Side-chain replacements in a nanobody against ribosomal protein uL18

The target is large ribosomal subunit protein uL18 from Nitrosomonas.

Target sequence: MLLNTKQMRLRRAKATRIKIGNSRQFRLSVHKSNNHIYAQILDPSSNRVIVSASTVEAEVKKQYPSGGTIEAAKYVGHLVAKKSIESQIYEVAFDRSGFKYHGRIKALADAARSAGMKF

Starting nanobody, numbered sequentially along the chain: QVQLVESGGGLVQAGGSLRLSCAASGFTDDYYILAWFRRAPGKEREFVAYIVVYFDETEYTDSVKGRFTISRDHAKNTVSLQMNSLRPEDTAVYYCAKPEGVMPPGYKYWGQGTRVTVSA

Structure prediction before any mutation:
């Protein structure tokens, strides 16, 4: 049985989350759609969102009306890194939610690393 | 190597204005922080303002909000601090600083400073 693109992404995301879920490390979880990109830092013990940043936030929309761009993804990476560092979280496990590491996902991750996050 | 050179300091009367500049070189990244700190006589260095250059995001210490403006020349690695409505308590040596990463937990690179004296 051939999995469609969404089903294959979800299968990859599940495998990554099982591996990460057995660690005591905070997670930077990233998800995208055609028009938006989302980033969250998750507490390893409670699985609660500590900080988040996304292109659907009003302040981000003001500067980046088109949320499906590389520039918008870089900005979201900057924002989530800023919030994470303000919360004293510098080192994370990166969870790309089954998306390939390129394009907007890569731009977000690269900006977060340049900002001082380790992963 | 990263080099930071401040300029624009001087003597000015209270209520006056000065514009400081920081010339930054020795790196090629267009996504970085430059910050201004100051050290008043007999005191520790304190944070004044920073700019995240790529995104033009700024933050200010409370005592300078509304009076100081940090800005960036996109054609050069030059950052300026426009200081208006100066007060005698603004008297200090002003330093330009850059962290290793974009976000500050710590600033690694420092200029030699430029002196600002605000007379009553």
């Amino acid at each position: 049985m051939l999995l469609n693109t969404k089903q294959m992404r979800l299968r990859r995301a599940k495998a990554t989350r099982i591996k990460i879920g057995n660690s005591r490390q905070f997670r930077l979880s990233v998800h995208k759609s055609n028009n938006h990109i989302y980033a969250q830092i998750l507490d390893p013990s409670s699985n609660r969102v500590i900080v988040s940043a996304s292109t659907v936030e009003a302040e981000v929309k003001k500067q980046y009306p088109s949320g499906g761009t590389i520039e918008a993804a870089k900005y979201v990476g900057h924002l989530v890194a800023k919030k994470s560092i303000e919360s004293q979280i510098y080192e994370v496990a990166f969870d790309r939610s089954g998306f390939k590491y390129h394009g907007r996902i890569k731009a977000l991750a690269d900006a977060a690393r340049s900002a001082g996050m380790k992963f | 190597q990263v080099q930071l050179v401040e300029s624009g300091g001087g003597l000015v009367q209270a209520g006056g204005s000065l514009r400081l500049s920081c010339a930054a070189s020795g790196f090629t990244d267009d996504y970085y922080i430059l910050a201004w700190f100051r050290r008043a006589p007999g005191k520790e260095r304190e944070f004044v303002a920073y700019i995240v250059v790529y995104f033009d995001e700024t933050e200010y210490t409370d005592s300078v909000k509304g009076r100081f403006t940090i800005s960036r020349d996109h054609a050069k690695n030059t950052v300026s601090l426009q200081m208006n409505s100066l007060r005698p308590e603004d008297t200090a040596v002003y330093y330009c600083a850059k962290p290793e990463g974009v976000m500050p937990p710590g600033y690694k690179y420092w200029g030699q400073g430029t002196r600002v004296t605000v007379s009553a």

All structures here are predicted, and every binding outcome is computed from them rather than measured.

Candidate 1. Y31F removes a hydroxyl from CDR1 of the starting binder, which has no reliable placement on the target and so no assignable contacts. Following Y31F, the binder is predicted to bind more weakly. Its placement stays uncertain, leaving the loss unexplained, and the start remains the running best.

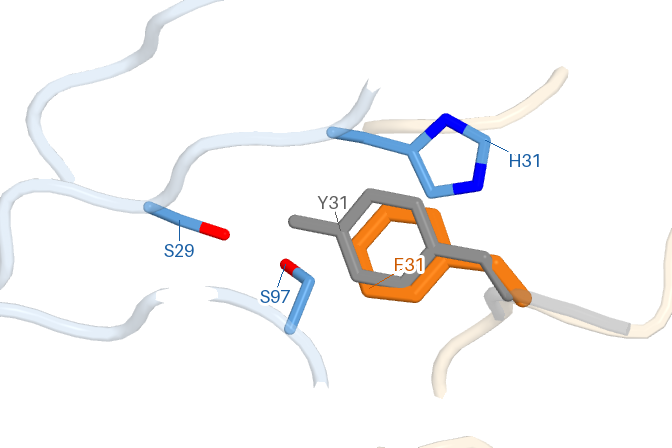
Y31F with the old binder laid onto the new pose, showing the old side chain in gray, the new one in orange and target S29, H31 and S97 in blue. Throughout, dashed lines are the polar contacts of just the one model drawn; the discussion ignores those that don't recur across predictions.

Candidate 2. Y54Q exchanges an aromatic ring in the binder's CDR2, with no established partner, for a flexible amide. Engineered into the running best, the replacement loosens predicted binding. No dependable complex emerges to show why, and Y54 stays.

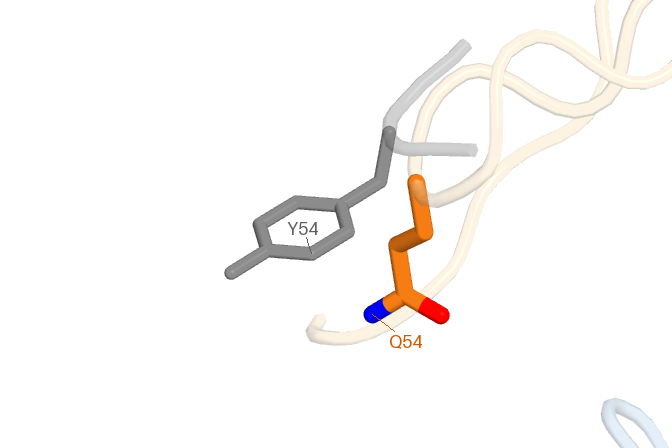
Y54Q with the old binder laid onto the new pose and no target residue close enough to draw.

Candidate 3. D30N neutralizes an acidic residue in the binder's CDR1 whose contacts are likewise undefined. The variant is expected to bind the target worse. Asparagine keeps roughly the same shape, but without a settled pose the loss cannot be tied to a particular charge pair. D30 is retained.

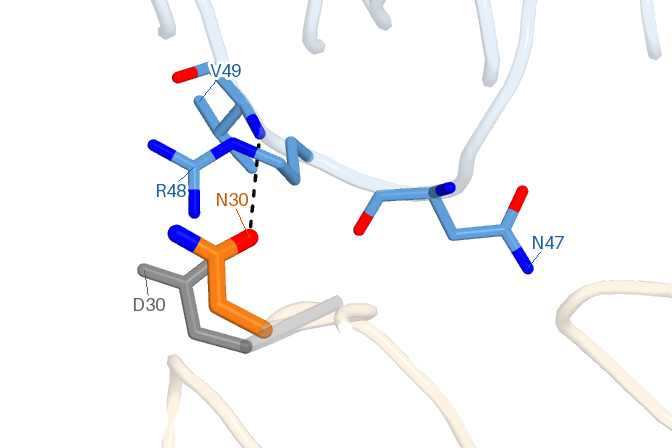
D30N beside target N47, R48 and V49, with the old binder laid onto the new pose.

Candidate 4. Y31V puts a short, branched side chain in place of the binder's CDR1 tyrosine, still without assigned partners. Assessed against the target, the variant shows a loss in computed affinity. The model is too uncertain to supply a cause, and the replacement is dropped.

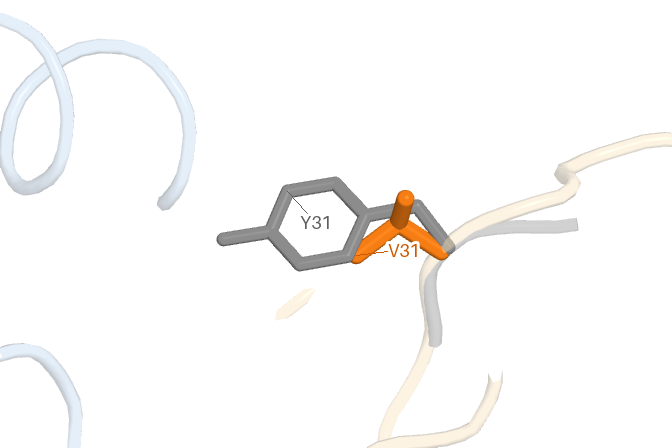
Y31V with the old binder laid onto the new pose and no target residue within drawing range.

Candidate 5. Y54E introduces a negative charge at binder position 54, where the tyrosine has no defined contacts. Compared with the running best, it is predicted to reduce affinity. The glutamate cannot be placed reliably either, and the starting design continues unchanged.

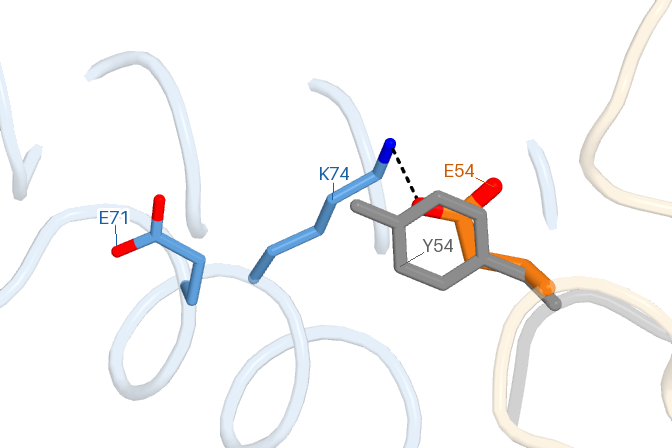
Y54E with target E71 and K74.

Candidate 6. G101K gives a long, positively charged side chain to a glycine in the binder's CDR3 that has no assignable contacts. Following G101K, the binder is predicted to bind far more strongly. It now adopts a defined pose, with K101 against target S114 and G116. No salt bridge to the lysine appears, so the benefit may come from added packing or a less flexible loop. This candidate becomes the running best.

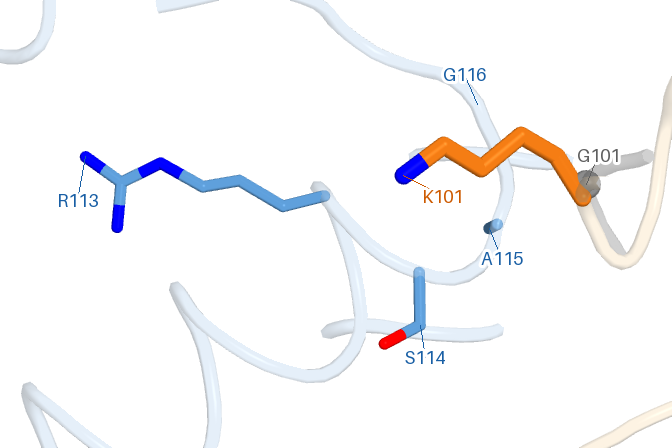
G101K with target R113, S114, A115 and G116.

Candidate 7. Y31W enlarges binder Y31, which in the running best lies against target K74, H78, A111, S114 and A115 and hydrogen bonds to H78. The replacement greatly loosens modelled binding. The binder no longer has a trustworthy placement, possibly because the indole fits poorly among these helical residues and cannot reproduce the tyrosine's hydrogen bond. Y31 stays.

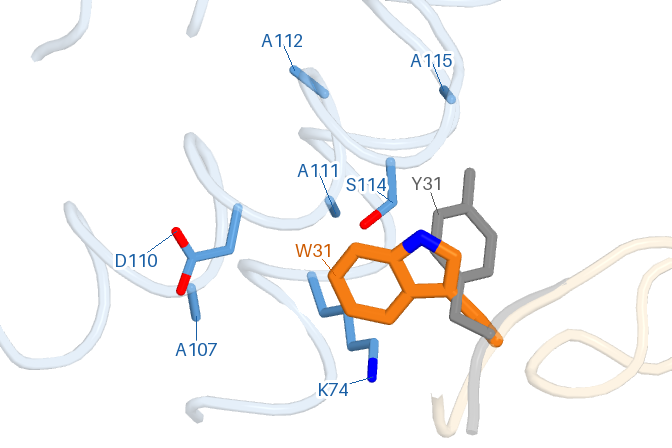
Y31W laid onto the earlier design's pose, among target residues including K74, A111, S114 and A115.

Candidate 8. V102T swaps a methyl for a hydroxyl in CDR3, where binder V102 touches target S114 and A115 and shares a backbone hydrogen bond with S114. The variant is expected to bind much worse. T102 keeps that bond and the A115 contact and adds a hydrogen bond to the S114 backbone, but neither it nor binder K101 still packs against S114. Binder Y31 also loses target A115, while binder V52, Y54 and E57 gain contacts with target H78, E71 and K82, respectively. Close nonpolar packing here seems to outweigh these additions, and V102 is kept.

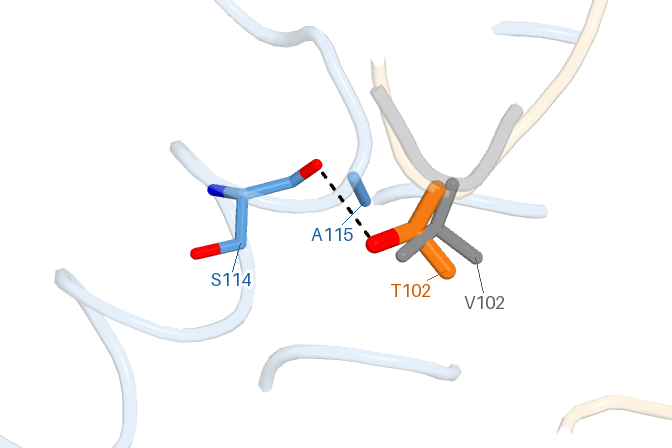
V102T with target S114 and A115.

Candidate 9. Y31H substitutes a smaller, more polar ring for the binder tyrosine that spans target K74, H78, A111, S114 and A115. Against the target, the variant shows a large loss in computed affinity. The new histidine keeps most of these partners and hydrogen bonds to target H78 and S114, but no longer reaches K74. Taken with the tryptophan result, this suggests a site closely matched to tyrosine, which is retained.

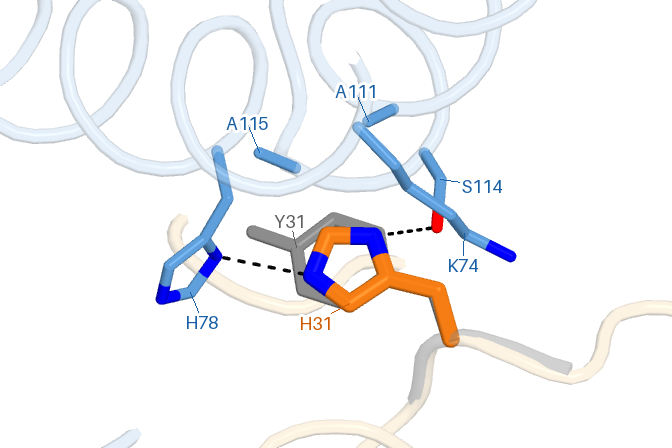
Y31H with target K74, H78, A111, S114 and A115, the old binder laid onto the new pose.

Candidate 10. F55I replaces the binder's CDR2 phenylalanine, which nestles against target Y64, K74, Y75 and H78. Compared with the running best, it is predicted to reduce affinity sharply. No reliable pose remains. Isoleucine is also hydrophobic, so this largely aromatic patch probably needs the flat face and reach of a phenyl ring. F55 stays.

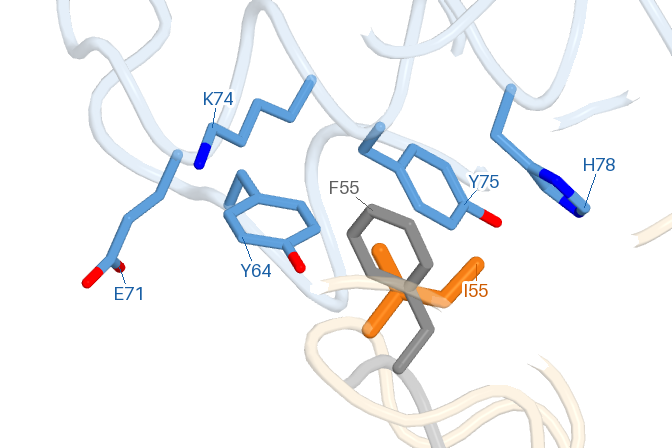
F55I with target Y64, E71, K74, Y75 and H78.

Candidate 11. Y54W widens the ring of binder Y54, which rests on target K74. Following Y54W, the binder is predicted to bind far more weakly. W54 still touches K74 and gains both packing and a hydrogen bond with target E71, so the contacts do not account for the loss. The replacement is not carried forward.

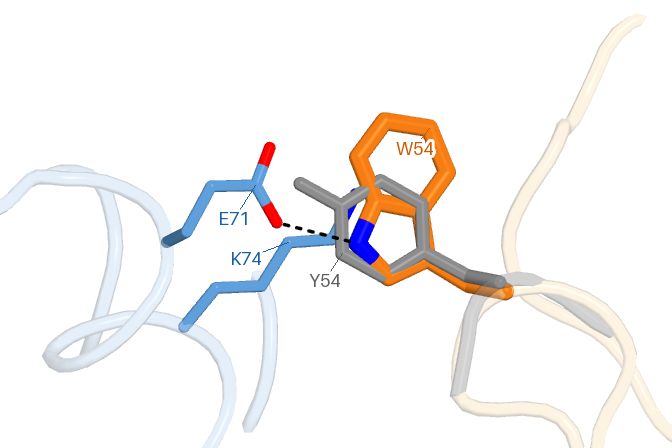
Y54W with target E71 and K74.

Candidate 12. F55Y adds a hydroxyl to the binder ring seated against target Y64, K74, Y75 and H78. Engineered into the running best, it greatly loosens predicted binding. The binder takes a different pose, in which Y55 touches target H31 and Y38 and hydrogen bonds to target Q40. The original patch may have no room or polar partner for the hydroxyl, and F55 is retained.

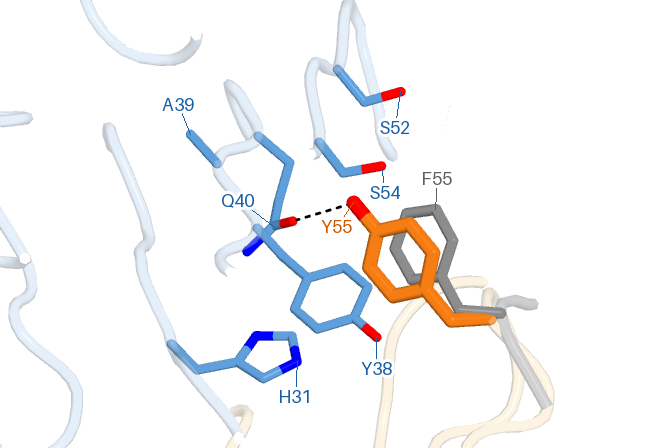
F55Y near target residues including H31, Y38 and Q40, with the old binder laid onto the new pose.

Candidate 13. Y54D places a short acidic side chain where the binder's tyrosine leans on target K74. The variant is expected to bind much worse. D54 forms a salt bridge with K74, binder E57 forms another with target K82, and binder V52 reaches target H78. However, binder F55, E57 and K101 lose their packing with target Y64, H78 and S114, respectively. Charge pairing apparently cannot make up for the ring and the surrounding fit, and Y54 stays.

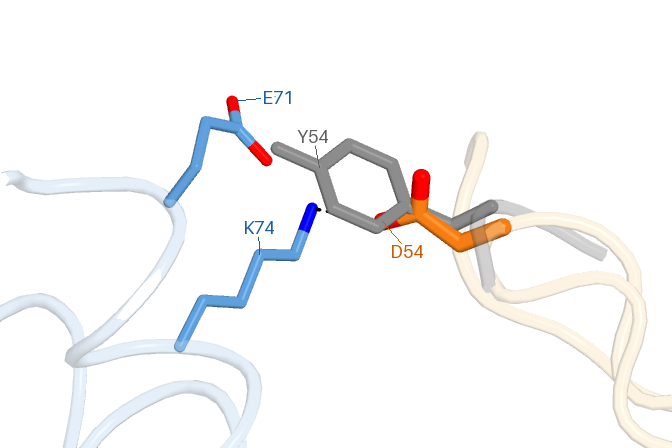
Y54D with target E71 and K74.

Candidate 14. P104I replaces a proline in the binder's CDR3 that makes no persistent contact with the target. The variant shows a gain in computed affinity. I104 reaches target I85, Y90 and G116, probably extending the hydrophobic interface onto a patch that proline leaves unused. P104I joins G101K in the running best.

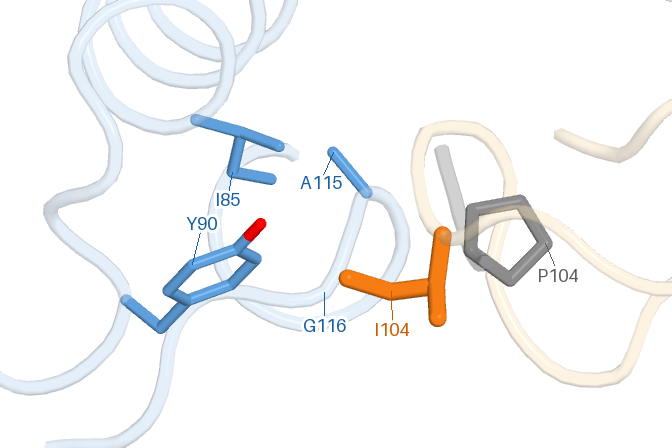
P104I with target I85, Y90, A115 and G116.

Candidate 15. Y54T shortens the binder side chain that continues to lie against target K74. Compared with the running best, it is predicted to reduce affinity substantially. T54 only grazes K74, and binder Y31, F55 and M103 lose contact with target K74, Y64 and H78, respectively, although the F55 backbone gains a hydrogen bond to target Q63. As with aspartate, removing the ring seems to unsettle neighboring contacts. Y54 is kept.

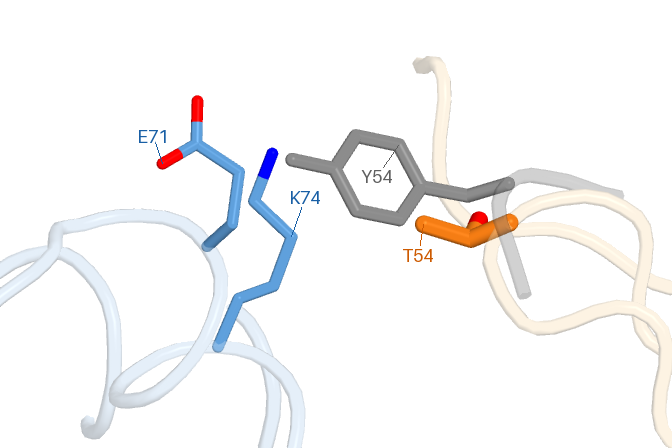
Y54T with target E71 and K74.

Candidate 16. I33L moves the branch point of a side chain in the binder's CDR1 that has no lasting contact with the target. Following I33L, the binder is predicted to bind more strongly. L33 makes no consistent contact either, so direct interactions do not explain the gain, though an effect on how the loops are supported is possible. The replacement is carried forward.

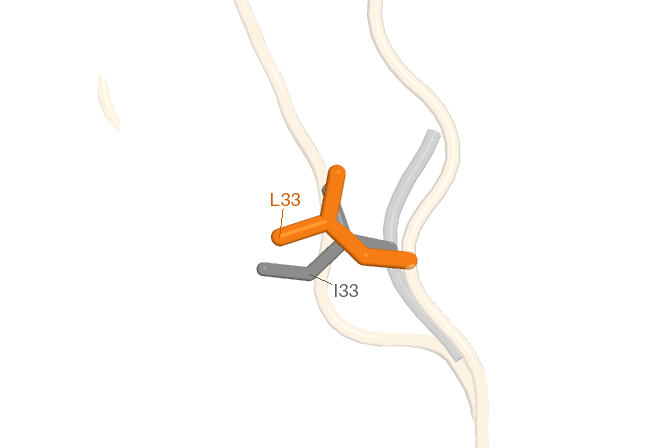
I33L, with no target residue close enough to draw.

Candidate 17. M103T shortens the binder's CDR3 methionine, which lies across target H78, K82, I85 and A115 and shares a backbone hydrogen bond with A115. Engineered into the running best, the replacement greatly loosens modelled binding. T103 keeps K82 and A115 and adds a hydrogen bond to the A115 backbone, but loses H78 and I85. Binder E57 meanwhile trades packing against target H78 for a salt bridge with K82. The site appears to need methionine's nonpolar reach, and M103 stays.

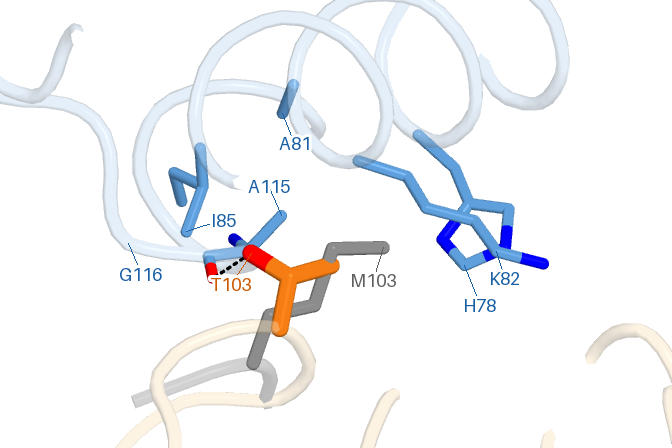
M103T with target H78, A81, K82, I85, A115 and G116.

The best design overall is I33L+G101K+P104I, which has a confidently modelled interface and is predicted to bind far more strongly than the start.

Final sequence: QVQLVESGGGLVQAGGSLRLSCAASGFTDDYYLLAWFRRAPGKEREFVAYIVVYFDETEYTDSVKGRFTISRDHAKNTVSLQMNSLRPEDTAVYYCAKPEKVMIPGYKYWGQGTRVTVSA

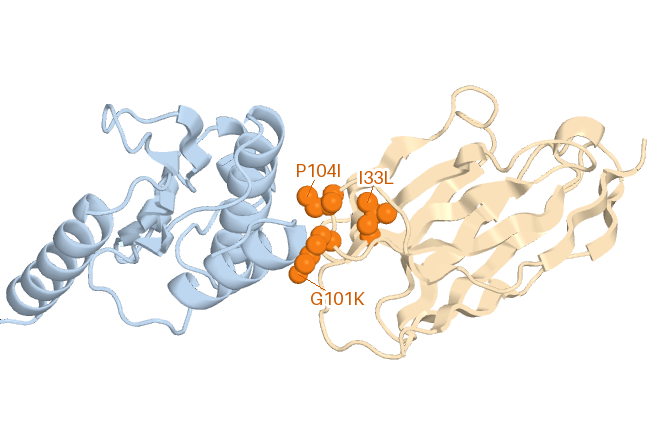
The final complex, with the target in pale blue, the binder in pale orange and the side chains changed by I33L+G101K+P104I as orange spheres.

The predictions favor a binder that covers the target's helical surface around K74 and H78 with closely fitted aromatic rings. Binder position 31 prefers tyrosine, which hydrogen bonds to target H78 and reaches from K74 to A115. Position 54 prefers tyrosine against target K74, and position 55 prefers phenylalanine against target Y64, K74, Y75 and H78. Acidic residues add polar contacts, with binder D29 and E57 hydrogen bonding to target S114 and H78, respectively, and binder D30 forming a salt bridge with target K74, although no candidate tests them in this pose.

In the binder's CDR3, the models favor lysine over glycine at 101, beside target S114 and G116, followed by a nonpolar run of V102, M103 and I104. This stretch makes backbone hydrogen bonds to target S114 and A115 and extends packing to I85 and Y90. Leucine is preferred to isoleucine at binder position 33, presumably for an indirect reason. The changes to avoid are resizing the aromatic residues, adding a hydroxyl at 55 and placing threonine at 102 or 103. In these candidates, extra hydrogen bonds or salt bridges gained at the expense of packing come with lower predicted affinity.